User: The target is DNA topoisomerase 1 from Thermoplasma acidophilum, possibly a single domain: FRIIIAEKADAGRRIAYFLSGGQVKSHRAKGTSYLEFEYNGSKTYLIPLSGHIVEADFESGYSDWNKIDLSDLIDARIVKNIKNKVAYQTLQAFRGKVEEIVIATDYDREGELIGVEALDIIKEGKEEIRRAKFSAL

The starting antibody Fv is: VH: EVQLVQSGAEVKKPGATVKISCKVSGYTFTDYYIHWVQQAPGKGLEWMGRVDPYSGETYYNQKFKDKATITADKSTDTAYMELSSLRSEDTAVYFCATEPWLRGYFDYWGQGTLVTVSS VL: DIQMTQSPSSVSASVGDRVTITCKASQDISSWVAWYQQKPGKAPKLLIYAASSLQSGVPSRFSGSGSGTDFTLTISSLQPEDFATYYCQQANSYTFGGGTKVEIK

A model of the two together, with the target as the first chain:
């Protein structure tokens, strides 16, 4: 089946509605959120994101700025923290199960970065990956 | 069975505040957006805004952005709308309604709450 | 904003008549239209979603059609309980049409 990655919930709904003619199922359970519909005879799932899924931070133990000597920050390791838990868990639930991934985030720097974040979580390397623009939305 | 039960009618003076409740039963509260819709006497329906009870996120019709505050309490399965600085043109029936998350239409409606603003 | 222009504003009809109500969107909205029935003193009731999909429990005499900008609600044989006001609504930003009152002739 196909996965479509959208940048926002309302944008995702507009894409799903456009492709399906309004025959959409919505799913919210166990920390996941996605839309389900048929398009071109293929089962299609749409995962709406709400901005960045991960963010850079320091390891724990370096997060209290009032207690950290600035020289210690030079040695701190930078890690990626989950910023959007629902998006992350939804993408992980689909990891390794899809034939095609369509990135439908906004055509700007922020949207490209969000798309890359989603791909890093969901792809295993066998998927067909496409970039799409839904200008009528 | 799904039910939306709204608080009772209110009579207010200009400048007052009113808070209307909408208690939901018969489904998973966080699976639906909760919307509010105004109907002035003898007039049509006008969408005011929504809340996602799952995240607390809200979106407002620009016309009502400074008039209405919409909230949800998932511990009691109740949505609220507060109307501030009431004026006579705010006299209307106010409905709550459910949208299955992101489906775009309103499948269940409350009975409506009449708010009357009179000097 | 997407405007929904609904016509006529009222129609007088007899039981058994075919009634047609139209909505026109200010821009292409695909099939993102719902239709509601509202009786005096009552909440609206969903009839049609996605332009043509009948809501569960709604009689088959109600049908919807259209795509793009022009949408129609049809009542094939008007019944006494169908005298009400009907609203279209576009699903993208939740704009309602102005309503159509169906009255007894």
């Amino acid at each position: 089946f196909r996965i479509i990655i959208a940048e926002k919930a309302d944008a995702g709904r507009r894409i799903a509605y456009f492709l399906s003619g309004g025959q959409v199922k919505s799913h919210r359970a166990k920390g996941t959120s996605y839309l389900e519909f048929e398009y071109n005879g293929s089962k299609t799932y749409l995962i709406p994101l709400s901005g960045h899924i991960v963010e850079a931070d320091f390891e724990s133990g370096y997060s209290d700025w009032n207690k950290i000597d600035l020289s210690d920050l030079i040695d701190a390791r930078i890690v990626k923290n989950i910023k959007n838990k629902v998006a992350y868990q939804t993408l992980q639930a689909f990891r390794g199960k899809v034939e095609e991934i369509v990135i439908a985030t906004d055509y700007d720097r922020e949207g490209e970065l969000i798309g890359v974040e989603a791909l890093d979580i969901i792809k295993e390397g066998k998927e067909e990956i496409r970039r799409a623009k839904f200008s009528a939305l | 069975e799904v039910q939306l039960v709204q608080s009772g009618a209110e009579v207010k003076k200009p400048g007052a505040t009113v808070k209307i409740s909408c208690k939901v039963s018969g489904y998973t509260f966080t699976d639906y957006y909760i919307h509010w819709v105004q109907q002035a006497p003898g007039k049509g329906l006008e969408w005011m805004g929504r809340v996602d009870p799952y995240s607390g996120e809200t979106y407002y019709n620009q016309k009502f952005k400074d008039k209405a505050t919409i909230t949800a309490d998932k511990s009691t399965d109740t949505a609220y709308m507060e109307l501030s600085s009431l004026r006579s043109e705010d006299t209307a029936v106010y409905f709550c309604a459910t949208e299955p998350w992101l489906r775009g239409y309103f499948d269940y409606w409350g009975q409506g709450t009449l708010v009357t603003v009179s000097s | 904003d997407i405007q929904m222009t609904q016509s006529p504003s009222s129609v007088s009809a007899s039981v058994g008549d075919r009634v047609t109500i139209t909505c026109k969107a200010s821009q292409d909205i695909s099939s993102w239209v719902a239709w509601y029935q509202q009786k005096p003193g009552k909440a609206p009731k969903l009839l049609i979603y996605a332009a043509s999909s009948l809501q569960s429990g709604v009689p088959s005499r109600f049908s919807g059609s259209g795509s793009g900008t022009d949408f129609t609600l049809t009542i094939s044989s008007l019944q006494p309980e169908d005298f009400a006001t009907y609203y279209c609504q576009q699903a993208n930003s939740y704009t309602f049409g102005g309503g159509t009152k169906v009255e007894i002739k």

What is the site like?

Expert: A helix presents D10, R13, R14 and Y17, beside a G21–V24 loop and strands carrying S26–R28 and S33–L35. All structures are computed, and each mutation's effect is inferred from a predicted interface score, not measured. Antibody residues are marked VH or VL and numbered sequentially along each chain; unmarked residues are the target's.

User: What about VH Y to R at position 59 with VL N to E at position 92?

Expert: The start has no reliable pose, so its contacts are unknown. The pair is predicted to strengthen binding and becomes the parent, the design that mutations build on. VH R59 forms a salt bridge with D10, despite nearby R13, and VL E92 forms one with R14. Charge matching probably helps.

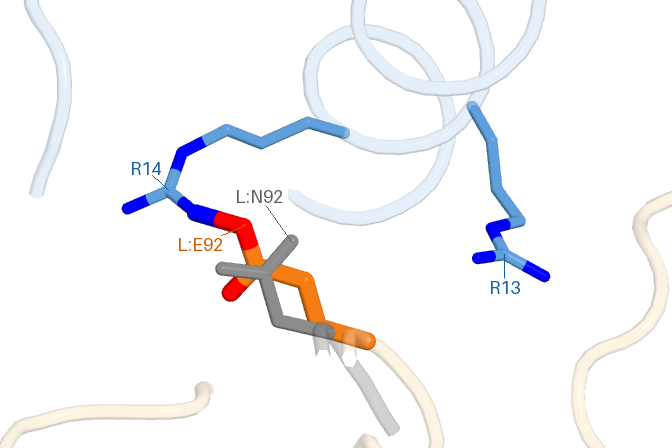
VL N to E at position 92, old side chain gray and new orange, with target R13 and R14 in blue. Here and below, any dashes link polar atoms that lie close in one sampled model; a bond that most other predictions lack is treated as absent in the text.

User: And VL W to Y at position 32?

Expert: The tryptophan rests against R13, R14 and Y17. The mutation is predicted to be tolerated, and the parent stays. Tyrosine trades R14 packing for a hydrogen bond to R13, perhaps an even exchange.

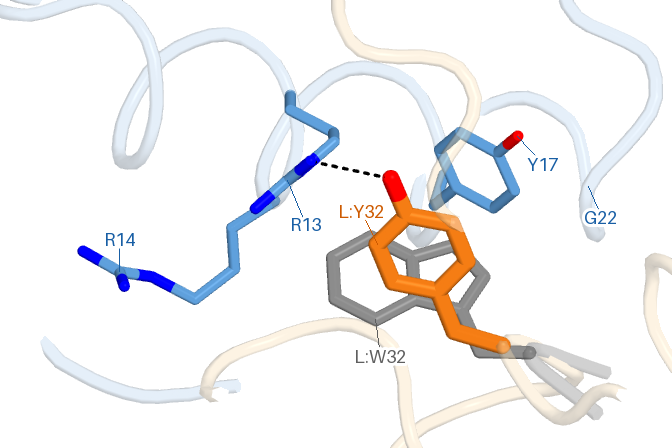
VL W to Y at position 32, beside R13, R14 and Y17.

User: VH Y to E at position 54 and R to Y at 59, plus VL E to Y at 92?

Expert: The old residues contact V86, D10 and R13/R14, respectively. This round is inferior by the score and is dropped. V86 contact persists, but the salt bridges to D10 and R14 vanish, a likely cause.

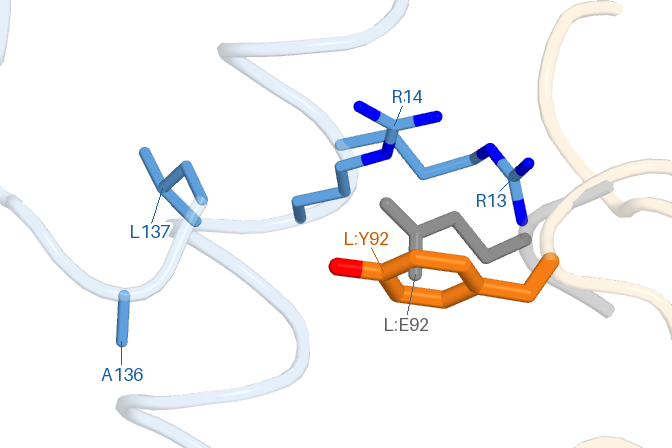
VL E to Y at position 92, beside R13 and R14.

User: VL S to Y at position 30 with W to Y at 32?

Expert: The serine grazes Y17 and G21; the tryptophan meets R13, R14 and Y17. The pair is predicted to be advantageous and is kept. Both tyrosines lie against Y17, and VL Y30 also covers G21. Since VL Y32 alone is neutral, the added ring at VL 30 probably helps, possibly together with its neighbor.

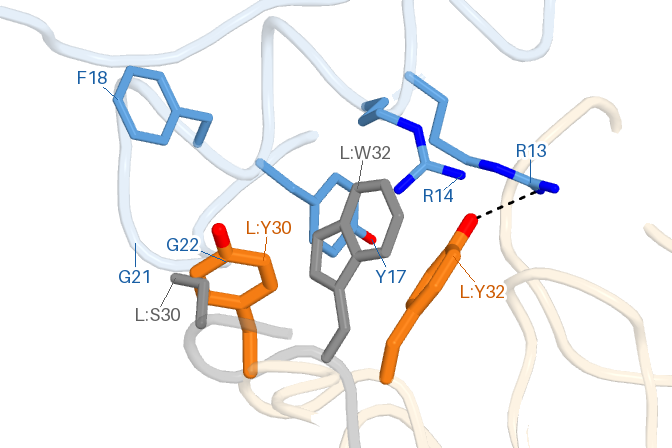
VL S to Y at position 30 and W to Y at 32, near R13, Y17 and G21.

User: VH Y to F at position 54, L to F at 102 and R to L at 103?

Expert: The tyrosine touches V86, the leucine nestles among A9, R13 and L35, and the arginine hydrogen-bonds to S26. The set is predicted to weaken binding greatly and is discarded. No reliable pose remains. Crowding or lost hydrogen bonds could be responsible, but no mutation is isolated.

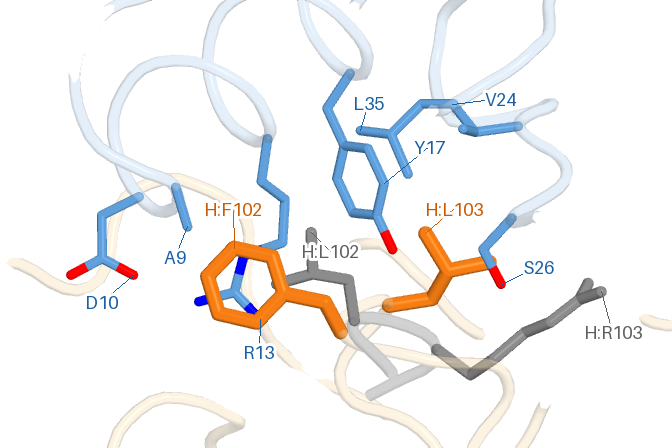
VH L to F at position 102 and R to L at 103, near A9, R13, S26 and L35.

User: VH S to D at position 55 and T to R at 98, with VL A to S at 91 and E to D at 92?

Expert: Neither VH residue has a steady target contact; VL A91 bonds to R13 through its backbone, and VL E92 pairs with R14. The combination is superior by the score and becomes the parent. VL S91 keeps that bond, and VL D92 bridges both arginines, although VH E99 loses R13. The double bridge may help, but the four share the credit.

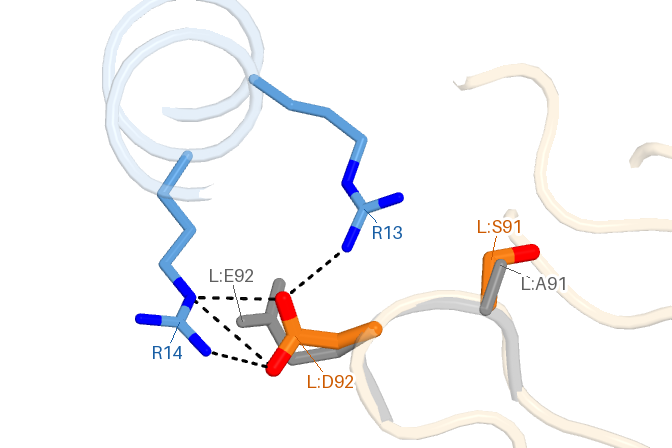
VL E to D at position 92 and A to S at 91, beside R13 and R14.

User: VH T to H at position 30 and W to Q at 101?

Expert: The threonine's backbone bonds to R28, while the tryptophan spans S26–R28, S33–L35 and P48. The pair is predicted to be severely damaging and is rejected. The pose becomes uncertain, plausibly because glutamine cannot cover the ring's footprint, though the histidine may contribute.

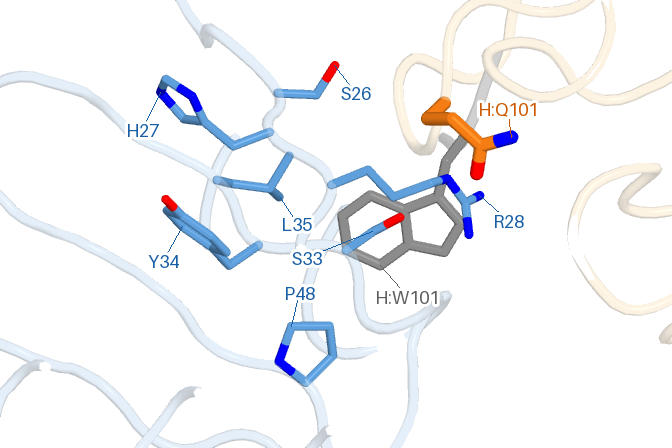
VH W to Q at position 101, near S26–R28, S33–L35 and P48.

User: VH Y to W at position 33 and D to S at 55, with VL S to N at 31?

Expert: Only the tyrosine touches the target, lightly at A9. This round is predicted to weaken binding, so the parent stands. VH W33 presses on A9 and VL N31 skims the loop, but VH W101 loses packing against S26 and L35. The bulkier ring may displace it.

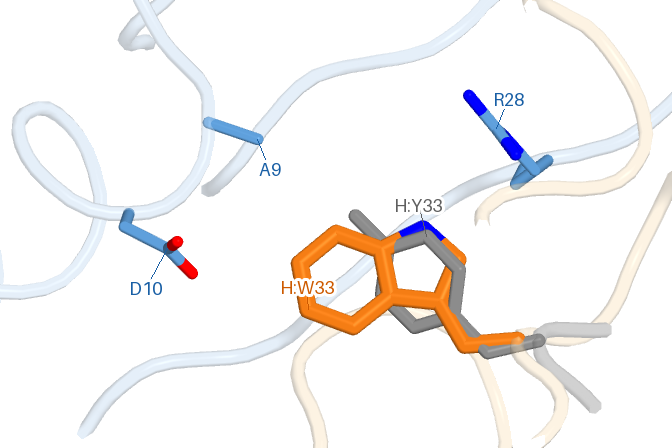
VH Y to W at position 33, near A9, D10 and R28.

User: VL S to N at position 31 alone?

Expert: The serine has no lasting contact. The result is level by the score and is not kept. Asparagine bonds to the G22 backbone, but VL Y30 loses G22 and VL S91 loses its R13 bond, perhaps cancelling the gain.

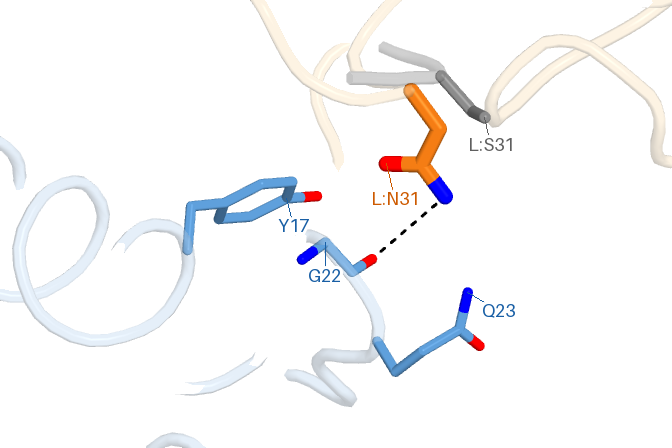
VL S to N at position 31, near Y17, G22 and Q23.

User: VH Y to V at position 108?

Expert: The tyrosine lies off the interface. Valine is predicted to be tolerated, leaving the parent unchanged. It makes no steady contact either, which probably explains the tie.

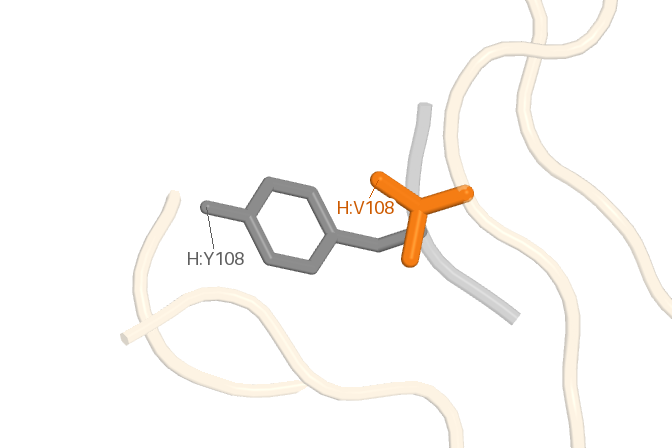
VH Y to V at position 108, with no target residue close enough to show.

User: VH D to S at position 55, with VL S to N at 31 and A to R at 50?

Expert: None of the old residues holds a target contact. The trio is predicted to strengthen binding and is carried forward. VL R50 hydrogen-bonds to the G22 backbone, and VL N31 brushes Y17, G22 and Q23. Elsewhere, VH D31 reaches the K30 backbone, and R13's salt bridge passes from VL D92 to VH E99. Wider loop contact may explain the gain.

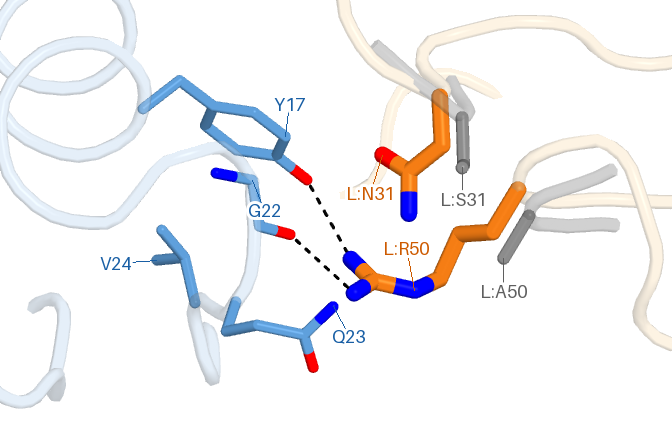
VL A to R at position 50 and S to N at 31, near Y17 and G22–V24.

User: VH Y to S at position 108, with VL R to A at 50 and D to E at 92?

Expert: The tyrosine is off the interface, the arginine bonds to G22, and the aspartate pairs with R14. Predicted binding is about unchanged, so the parent remains. VL E92 bridges R13 and R14, and VL N31 takes over the G22 bond, possibly compensating for the arginine.

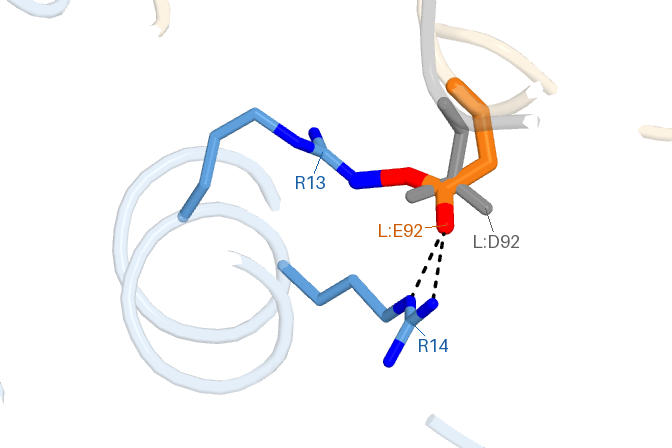
VL D to E at position 92, beside R13 and R14.

User: VL Y to W at position 32?

Expert: The tyrosine leans on Y17. The reversal is inferior by the score and is dropped. Tryptophan adds R13 packing and a Y17 hydrogen bond, but VH contacts with K30, G31 and L35 disappear. As these two residues tie in an earlier parent, the cost seems to depend on the surroundings.

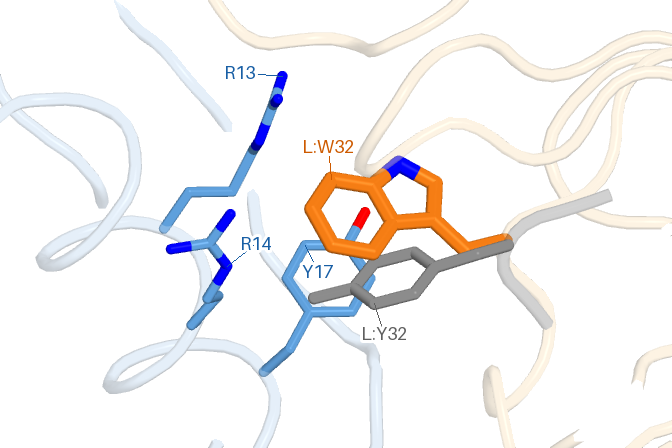
VL Y to W at position 32, beside R13, R14 and Y17.

User: VH E to S at position 57 with VL R to A at 50?

Expert: The glutamate just reaches target S50, and the arginine bonds to G22. The pair is predicted to be damaging and is set aside. Neither replacement holds a contact. VL N31 picks up G22, but VH T30 and VH D31 lose their bonds to R28 and K30, which may be the cost.

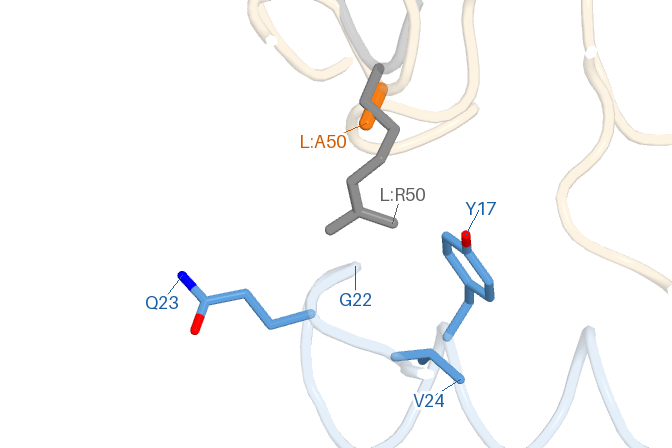
VL R to A at position 50, near Y17 and G22–V24.

User: VH Y to S at position 108 with VL R to Y at 50?

Expert: Only the arginine contacts the target, at G22. The pair is predicted to be tolerated, without replacing the parent. VL Y50 merely grazes Y17 and V24, suggesting that the arginine's bond is dispensable.

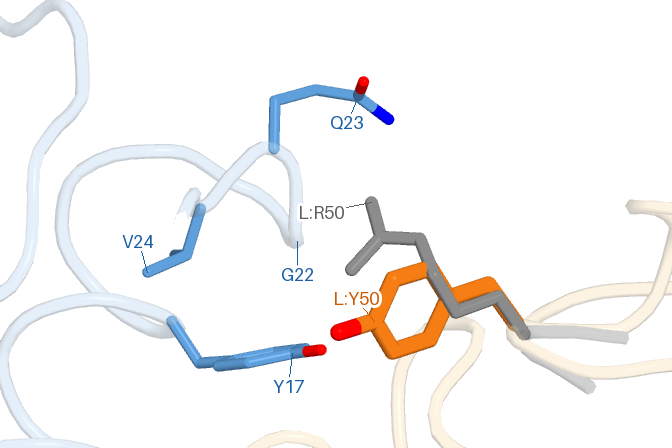
VL R to Y at position 50, near Y17 and G22–V24.

User: VH E to D at position 57 with VL R to S at 50?

Expert: Again, the old residues brush target S50 and bond to G22. This round is comparable by the score, and the parent stays. Both contacts go, while VL N31 bonds to G22. Set against the serine variant at VH 57, this hints that an acid helps there, though direct contacts do not show why.

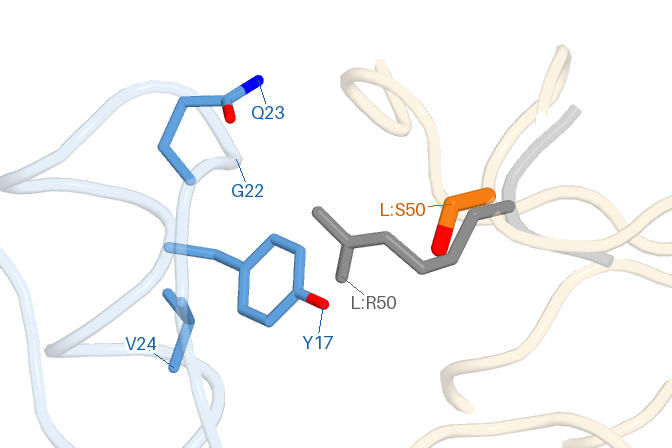
VL R to S at position 50, near Y17 and G22–V24.

User: Which design is best overall?

Expert: The one from round eleven, far superior to the start by the score, with a moderately confident predicted interface: VH: EVQLVQSGAEVKKPGATVKISCKVSGYTFTDYYIHWVQQAPGKGLEWMGRVDPYSGETRYNQKFKDKATITADKSTDTAYMELSSLRSEDTAVYFCAREPWLRGYFDYWGQGTLVTVSS VL: DIQMTQSPSSVSASVGDRVTITCKASQDIYNYVAWYQQKPGKAPKLLIYRASSLQSGVPSRFSGSGSGTDFTLTISSLQPEDFATYYCQQSDSYTFGGGTKVEIK

It carries VH R59 and R98, and VL Y30, N31, Y32, R50, S91 and D92.

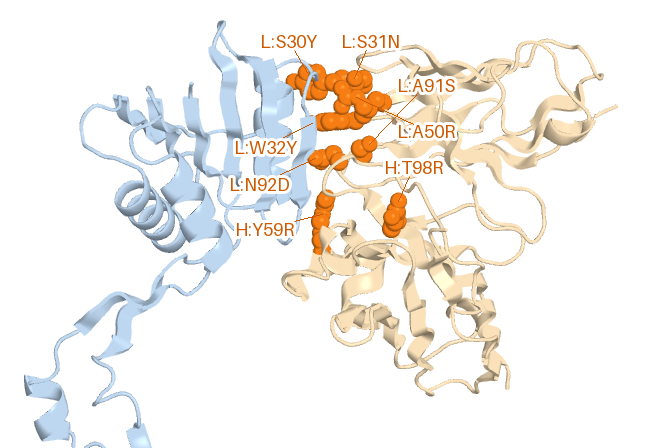
The final complex, target pale blue and binder pale orange, with side chains that differ from the start as orange spheres.

User: What does this target want from a binder?

Expert: The predictions favor a large aromatic at VH 101 across the strands, leucine at VH 102 against A9, R13 and L35, and a hydrogen-bond donor at VH 103 for S26, although these positions change only in combinations. Along the helix they favor complementary charges: VH R50 and R59 for D10, VH E99 for R13, and either acid at VL 92 for R14. Tyrosines at VL 30 and 32 suit the surface around Y17.

VH 108 and VL 50 accept varied side chains, while VH 57 may prefer an acid. The predictions argue against removing the salt bridges to D10 and R14, reshaping VH 101–103, or adding bulk at VH 33 or VL 32 when it gains local contact at the expense of VH W101's packing.